# Designing a minibinder for a Pseudomonas DUF4288 protein

The binder covered a sheet surface on a DUF4288 domain-containing protein from Pseudomonas. The site comprised the strand near the target's N-terminus, an adjoining face of aromatic and aliphatic side chains, and nearby loops, with several arginines among them. The 71-residue binder paired its third strand with that target strand and laid its first helix across the face.

Target sequence: MSVYRYMVVHAPKVDHNEAVEKARAVIHAFVKNRESLIVDEQQQDEDLTRFAIQDTSELNVGCIIVYRNSVMFTLMGEVAEKDSWSMEIDAVDLMEEAFPESRLQ

Starting binder sequence: NPPIRRKATVRVVLFEPTEEHPDGYYYREVGPDELPDGLTPEEAAMEVLEIVQAELKPGDAIYEIVFTELN

Predicted complex (target, then binder):
């Protein structure tokens, strides 16, 4: 049994390509000082783009999914305990900076 | 392997609090009766977005989707 959590933002004033550009900036900033992380970007459809995050042991750390102009960020897996909540804080901060119109808290 | 069966708990944040939801959010459950079995995690997320976004009032937004695998 598994539980997956997606942080979701909706950016109604941007098109898919702009949402993808913002998501790319988020994921690259997120991994900038985490040299064990690798990002794999794939556009799977004209309105669907995926950024997979893997560590050097090929364990799935998380992903960003951009569907139309909705962006979903999840952190998964069993990254070292001391880093997991700093990663979540970084993800939230980076998403809110990139999509300021979607502040939900 | 049997197809993966999921439910989703979706947190919706309201543009403006209501009498029914004075704290400004509610949860919408999307169960196996609405969410087809055997979807990839990405397909399931897209399907849940489609289902729930169609029900939203203007200004309300999906904030979080939590999937639970049932098998």
């Amino acid at each position: 049994m598994s539980v997956y959590r997606y942080m979701v933002v909706h950016a109604p004033k941007v098109d898919h390509n702009e949402a993808v550009e913002k998501a790319r900036a988020v994921i690259h900033a997120f991994v900038k000082n985490r040299e064990s992380l690798i990002v794999d970007e794939q556009q799977q459809d004209e309105d669907l783009t995926r950024f997979a995050i893997q560590d050097t042991s090929e364990l799935n750390v998380g992903c960003i999914i951009v569907y139309r102009n909705s962006v979903m960020f999840t952190l998964m897996g069993e990254v070292a305990e001391k880093d997991s909540w700093s990663m979540e804080i970084d993800a939230v901060d980076l998403m809110e900076e990139a999509f300021p119109e979607s502040r939900l808290q | 392997n049997p197809p993966i069966r999921r439910k989703a708990t979706v947190r919706v944040v309201l543009f403006e609090p209501t009498e029914e939801h004075p704290d400004g959010y509610y949860y919408r459950e999307v169960g196996p009766d609405e969410l087809p079995d055997g979807l990839t995690p990405e397909e399931a997320a897209m399907e849940v977005l489609e289902i729930v976004q169609a029900e939203l009032k203007p200004g309300d937004a999906i904030y979080e989707i939590v999937f639970t695998e049932l098998n």

All structures here were computed, and every effect on binding is a prediction drawn from them rather than a measurement. Each round made one change to the current lead, the best design up to that point, beginning with the starting sequence.

1. The change Q53T replaced a glutamine in the binder's first helix that hydrogen-bonded to target Ser70. Predicted binding was essentially unchanged, and the starting design remained the current lead. Thr53 made no lasting contact, while binder Leu49 picked up packing against target Tyr67. The hydrogen bond probably contributed little, or the new packing offset its loss.

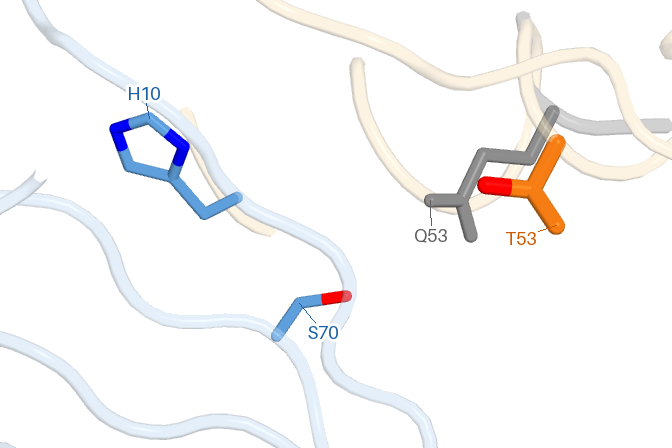
Q53T near target His10 and Ser70, with the old side chain in gray, the new one in orange and target residues in blue. Each close-up shows one of several predicted models, with close polar atoms joined by dashes; the text follows the consensus of the predictions, so the two can differ.

2. In the third strand, F67R put arginine in place of a phenylalanine that rested against target Tyr4 and Tyr6 and shared a backbone hydrogen bond with Tyr4. Predicted binding was reduced, so Phe67 stayed. The variant could not be placed on the target with confidence. A charged group was probably a poor substitute for a nonpolar one beside these aromatic rings.

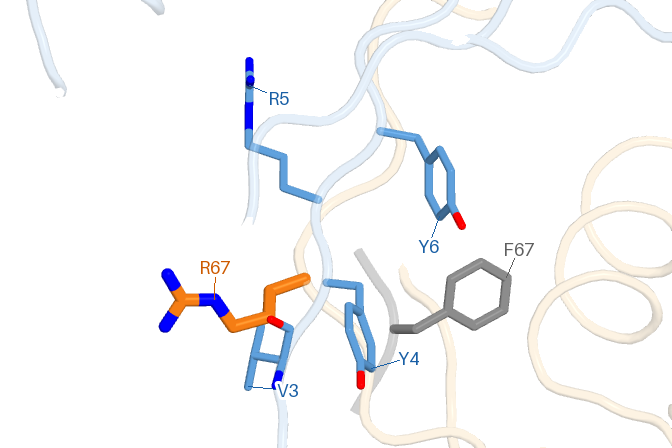
F67R overlaid on the earlier design's pose, with target Val3, Tyr4, Arg5 and Tyr6.

3. Binder Ile65, in the same strand, paired its backbone with target Tyr6 and packed against target Val8. With I65K, predicted binding was reduced, and the change was set aside. No reliable binding arrangement emerged. The likely difficulty was the cost of stripping water from lysine's charge in a hydrophobic setting.

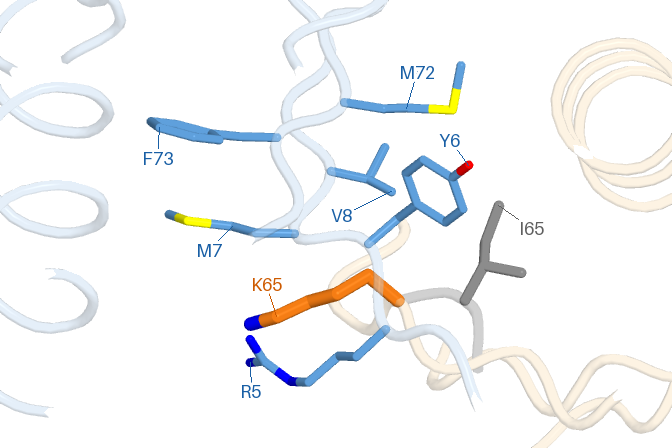
I65K superimposed on the earlier design's pose, near target Tyr6, Val8 and Met72.

4. M46E introduced glutamate where a helix methionine lay against target Leu48 and Tyr67. This reduced predicted binding and was not kept. The model gave no dependable pose, but a carboxylate would plausibly cover those largely nonpolar side chains less well than methionine did.

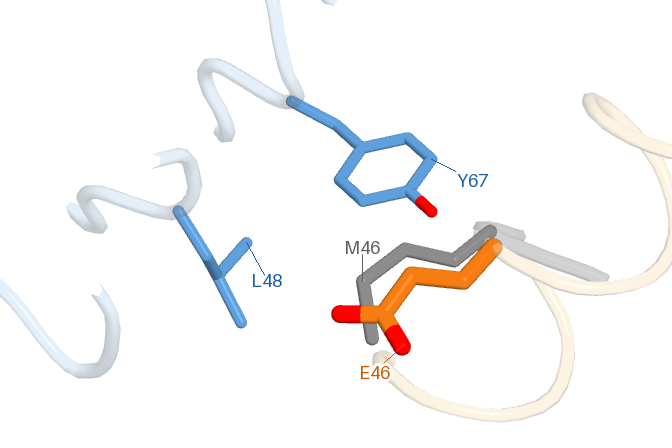
M46E laid onto the earlier design's pose beside target Leu48 and Tyr67.

5. I65M exchanged the strand isoleucine that touched target Val8 for methionine. Predicted binding stayed about the same, and Ile65 was retained. Met65 preserved the backbone bond and packed against target Tyr6 and Met72 as well as Val8. Binder Ala45, however, lost its own contact with Met72, and contacts near the target's N-terminus shifted. The longer side chain seemed to redistribute the packing without a net benefit.

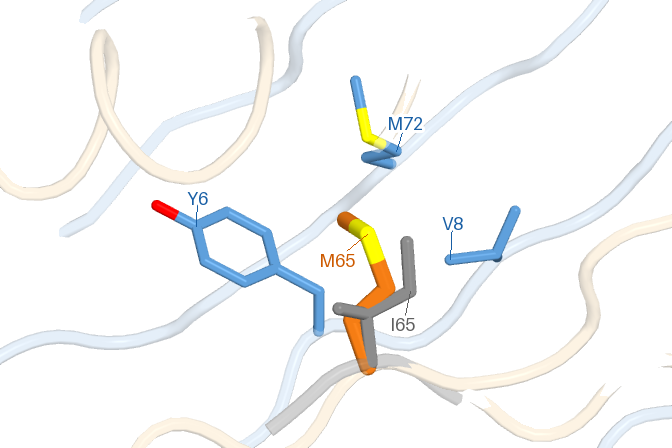
I65M with target Tyr6, Val8 and Met72.

6. Binder Tyr63, also in the third strand, formed a backbone hydrogen bond with target Val8 and leaned on Leu104 in a target loop. Y63L left predicted binding effectively unchanged and was not adopted. Leucine kept both interactions and also met target Arg103, which gained a hydrogen bond to the backbone of binder Gly59. The aromatic ring appeared dispensable, although the added contacts brought no clear advantage.

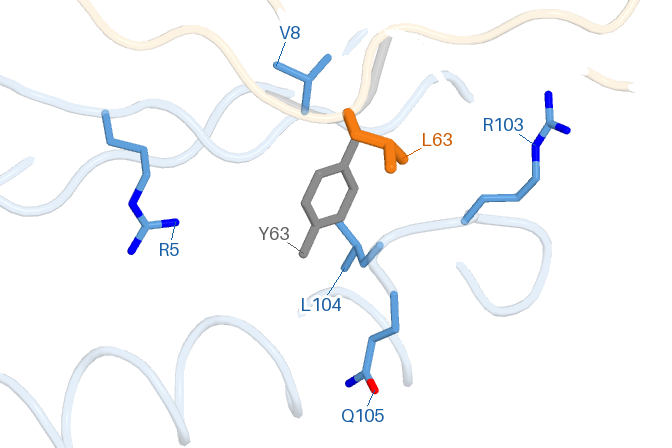
Y63L with target Val8, Arg103 and Leu104.

7. E50F substituted phenylalanine for a helix glutamate that packed against target Tyr67, hydrogen-bonded to it and formed a salt bridge with target Arg68. Predicted binding was reduced, and the current lead stood. The variant's position on the target was uncertain. Phenylalanine could supply neither polar interaction, which probably accounted for the loss.

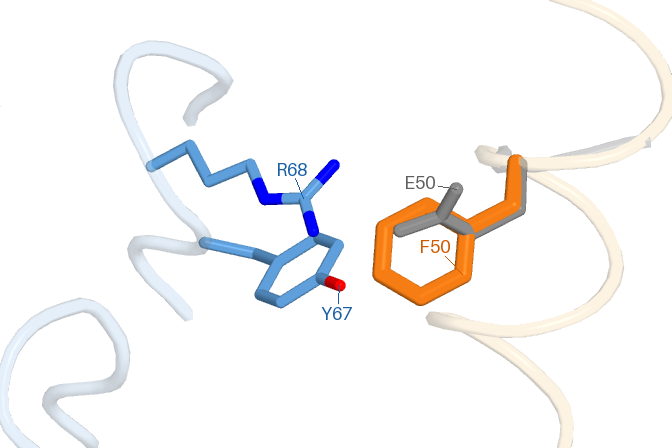
E50F overlaid on the earlier design's pose, next to target Tyr67 and Arg68.

8. Y63T placed threonine at the strand position where tyrosine had paired with target Val8 and touched target Leu104. Predicted binding was greatly improved, and this variant became the current lead. Thr63 kept the backbone bond and packed against target Arg103 instead of Leu104, while binder Thr68 gained contact with target Val3. Leucine had also reached Arg103, so that contact alone did not explain the gain. A small, β-branched residue may have supported the strand while leaving more room for the target loop.

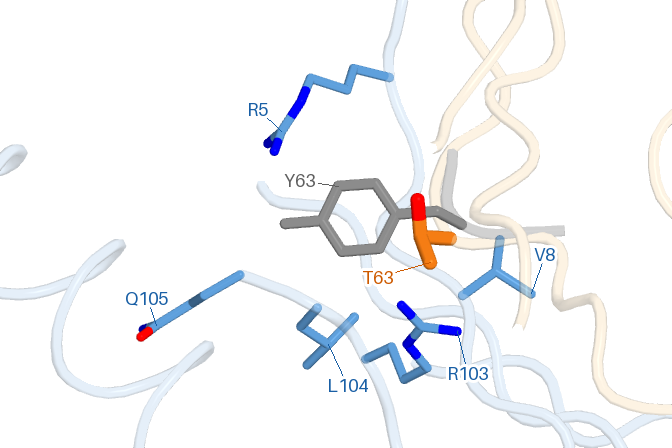
Y63T with target Val8, Arg103 and Leu104.

9. E42D shortened a helix glutamate that packed against target Arg50 and Ile65 and made a salt bridge with the arginine. The change improved predicted binding and joined Thr63 in the current lead. Asp42 preserved those interactions and added a hydrogen bond to target Tyr6, although binder Thr63 lost its contact with target Arg103. Removing one methylene apparently positioned the carboxylate to engage both Arg50 and Tyr6.

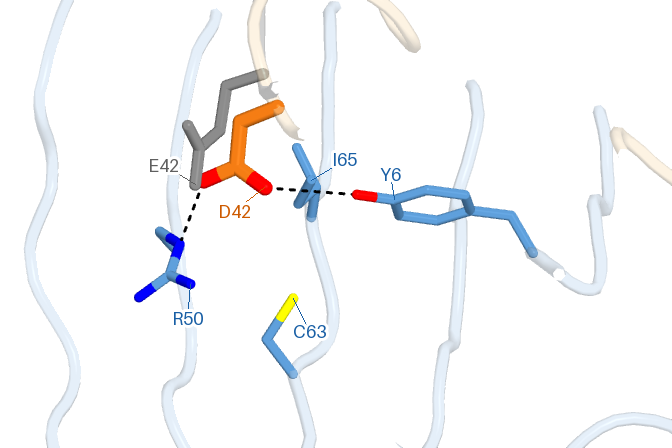
E42D among target Tyr6, Arg50, Cys63 and Ile65.

10. Binder Ala45 pointed from the helix toward target Tyr6 and Met72 and touched both. When A45R was tried, predicted binding was sharply reduced, so alanine stayed. No trustworthy complex was obtained. A space that accommodated a methyl group probably could not accept arginine's length and charge.

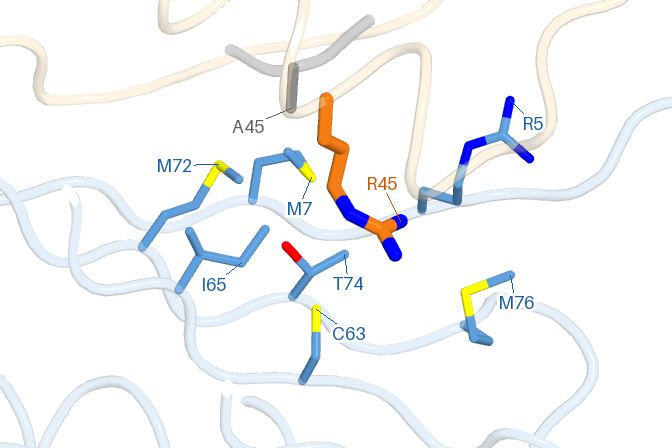
A45R with target residues including Cys63, Ile65 and Met72.

11. E50Y put tyrosine in place of the helix glutamate that engaged target Tyr67 and Arg68. A large reduction in predicted binding followed, and Glu50 was retained. Tyr50 found no stable partner on the target. Together with E50F, this suggested that the site favored a carboxylate, for which an aromatic ring could not substitute even when it carried a hydroxyl.

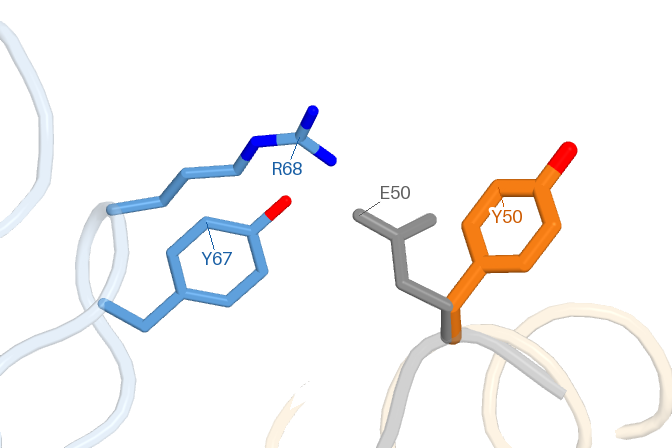
E50Y beside target Tyr67 and Arg68.

12. F15A removed the ring from a binder loop residue that only grazed target Arg103. Predicted binding was about the same, and the change was not carried forward. Ala15 was similarly marginal to the interface, suggesting that the ring had added little there.

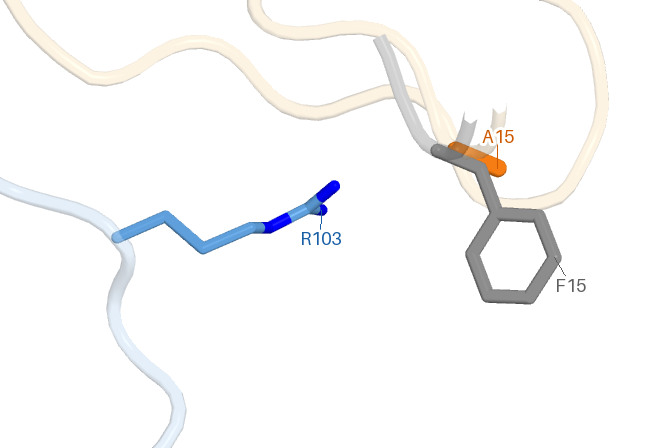
F15A near target Arg103.

13. A61W installed tryptophan at a third-strand position where alanine had made only slight contact with target Arg103. Predicted binding was reduced, leaving the current lead in place. Trp61 packed against target Ser102 and Arg103 and hydrogen-bonded to the Ser102 backbone, but binder Val13 lost its packing with Arg103. The bulky ring may have disturbed an existing fit that was worth more than the new contacts.

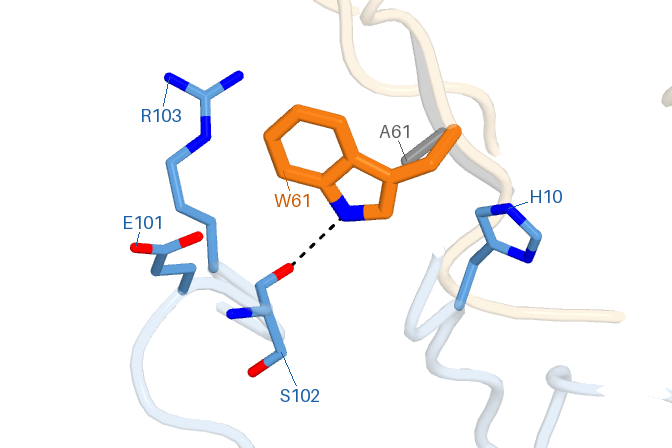
A61W with target His10, Glu101, Ser102 and Arg103.

14. V66A trimmed a strand valine that lay against target Arg5. There was no appreciable change in predicted binding, and Val66 was kept. Alanine merely brushed target Tyr4 and Arg5, and binder Leu49 lost contact with target Met72. Neither of the lost packing interactions appeared essential.

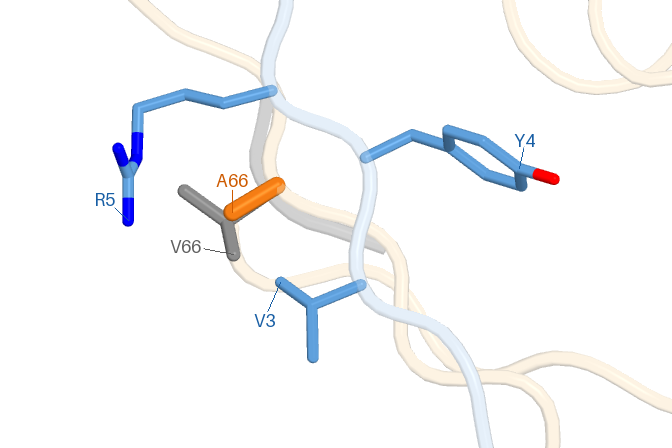
V66A alongside target Val3, Tyr4 and Arg5.

15. I65R replaced the binder isoleucine that paired with target Tyr6 and rested on target Val8. Predicted binding was strongly reduced, and the change was discarded. The model could not settle on a convincing pose. Since methionine had been tolerated here while lysine and arginine had not, positive charge in a nonpolar site was a likelier cause than length alone.

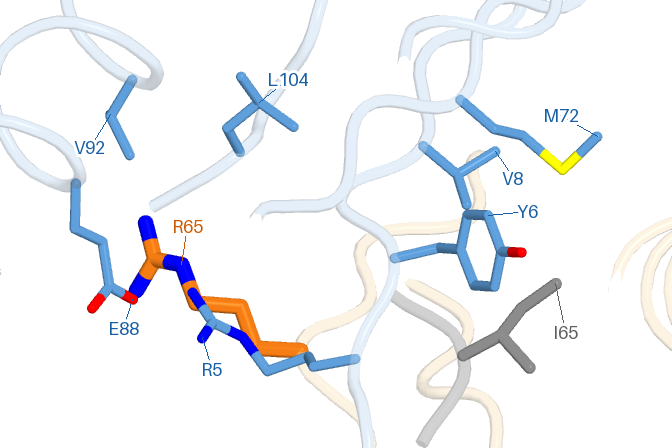
I65R with target residues including Tyr6, Val8 and Met72.

16. Near the end of the third strand, T68L exchanged a threonine that packed against target Met1 for leucine. Predicted binding remained much as before, so Thr68 stayed. Leu68 made only glancing contact with target Met1, Ser2 and Val3. This edge of the interface probably offered no pocket to reward a larger hydrophobic group.

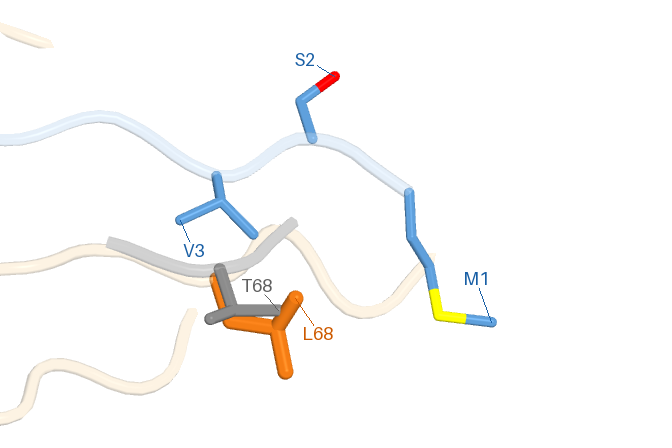
T68L beside target Met1, Ser2 and Val3.

17. F15Y added a hydroxyl to the binder loop phenylalanine that skimmed target Arg103. The round left predicted binding essentially unchanged and the current lead intact. Tyr15 also scarcely reached the arginine. With alanine, phenylalanine and tyrosine behaving alike, this side chain seemed to matter little to the interface.

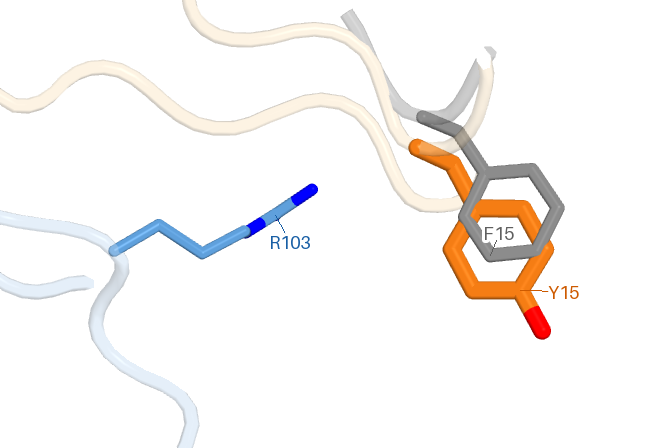
F15Y near target Arg103.

18. F67L substituted leucine for the strand phenylalanine that packed against target Tyr4 and Tyr6. Predicted binding was improved, and the variant became the current lead. Leu67 retained that packing and the backbone bond to Tyr4. Elsewhere, the backbones of binder Pro41 and Asp42 gained hydrogen bonds to target Tyr6, while binder Arg6 lost a hydrogen bond to target Tyr4 and binder Leu49 parted from target Met72. Unlike arginine, leucine kept the position nonpolar, and its smaller size may have let the helix settle against Tyr6.

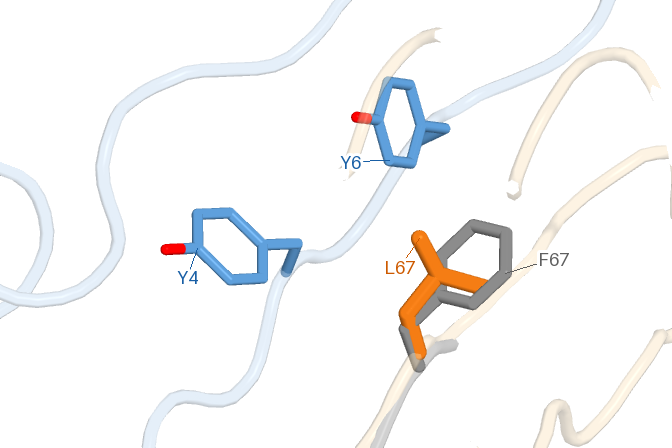
F67L with target Tyr4 and Tyr6.

The best design overall combined E42D, Y63T and F67L. Its predicted binding was greatly improved over that of the starting design, and its interface was modeled with confidence.

Final binder sequence: NPPIRRKATVRVVLFEPTEEHPDGYYYREVGPDELPDGLTPDEAAMEVLEIVQAELKPGDAITEIVLTELN

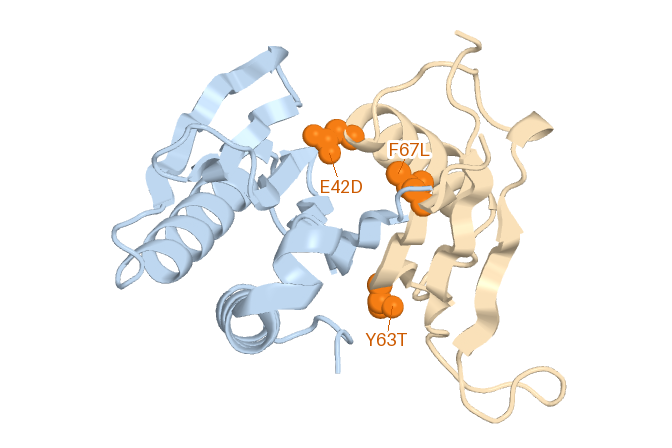
The final complex, with the target in pale blue, the binder in pale orange and the side chains changed by E42D, Y63T and F67L as orange spheres.

For this target, the predictions favored a binder strand whose positions 63, 65, 67 and 69 paired through the backbone with target Val8, Tyr6, Tyr4 and Ser2, respectively. Position 63 did best with the small, branched threonine. Position 65 called for a hydrophobic residue, either isoleucine or methionine, and position 67 favored leucine over phenylalanine. Binder Glu64 added a salt bridge to target Arg5, although its contribution was not tested.

On the helix, the predictions favored a nonpolar center flanked by acids. Binder Ala45 fitted against target Tyr6 and Met72, and binder Met46 covered target Leu48 and Tyr67. On either side, Asp42 engaged target Arg50 and Tyr6, and Glu50 engaged target Tyr67 and Arg68. Binder positions 15, 53, 66 and 68 tolerated the substitutions tried but gained nothing from them. The changes to avoid, according to the models, were a positive charge at 65 or 67, a long charged residue at 45, an acid at 46, an aromatic ring at 50 and a bulky tryptophan at 61.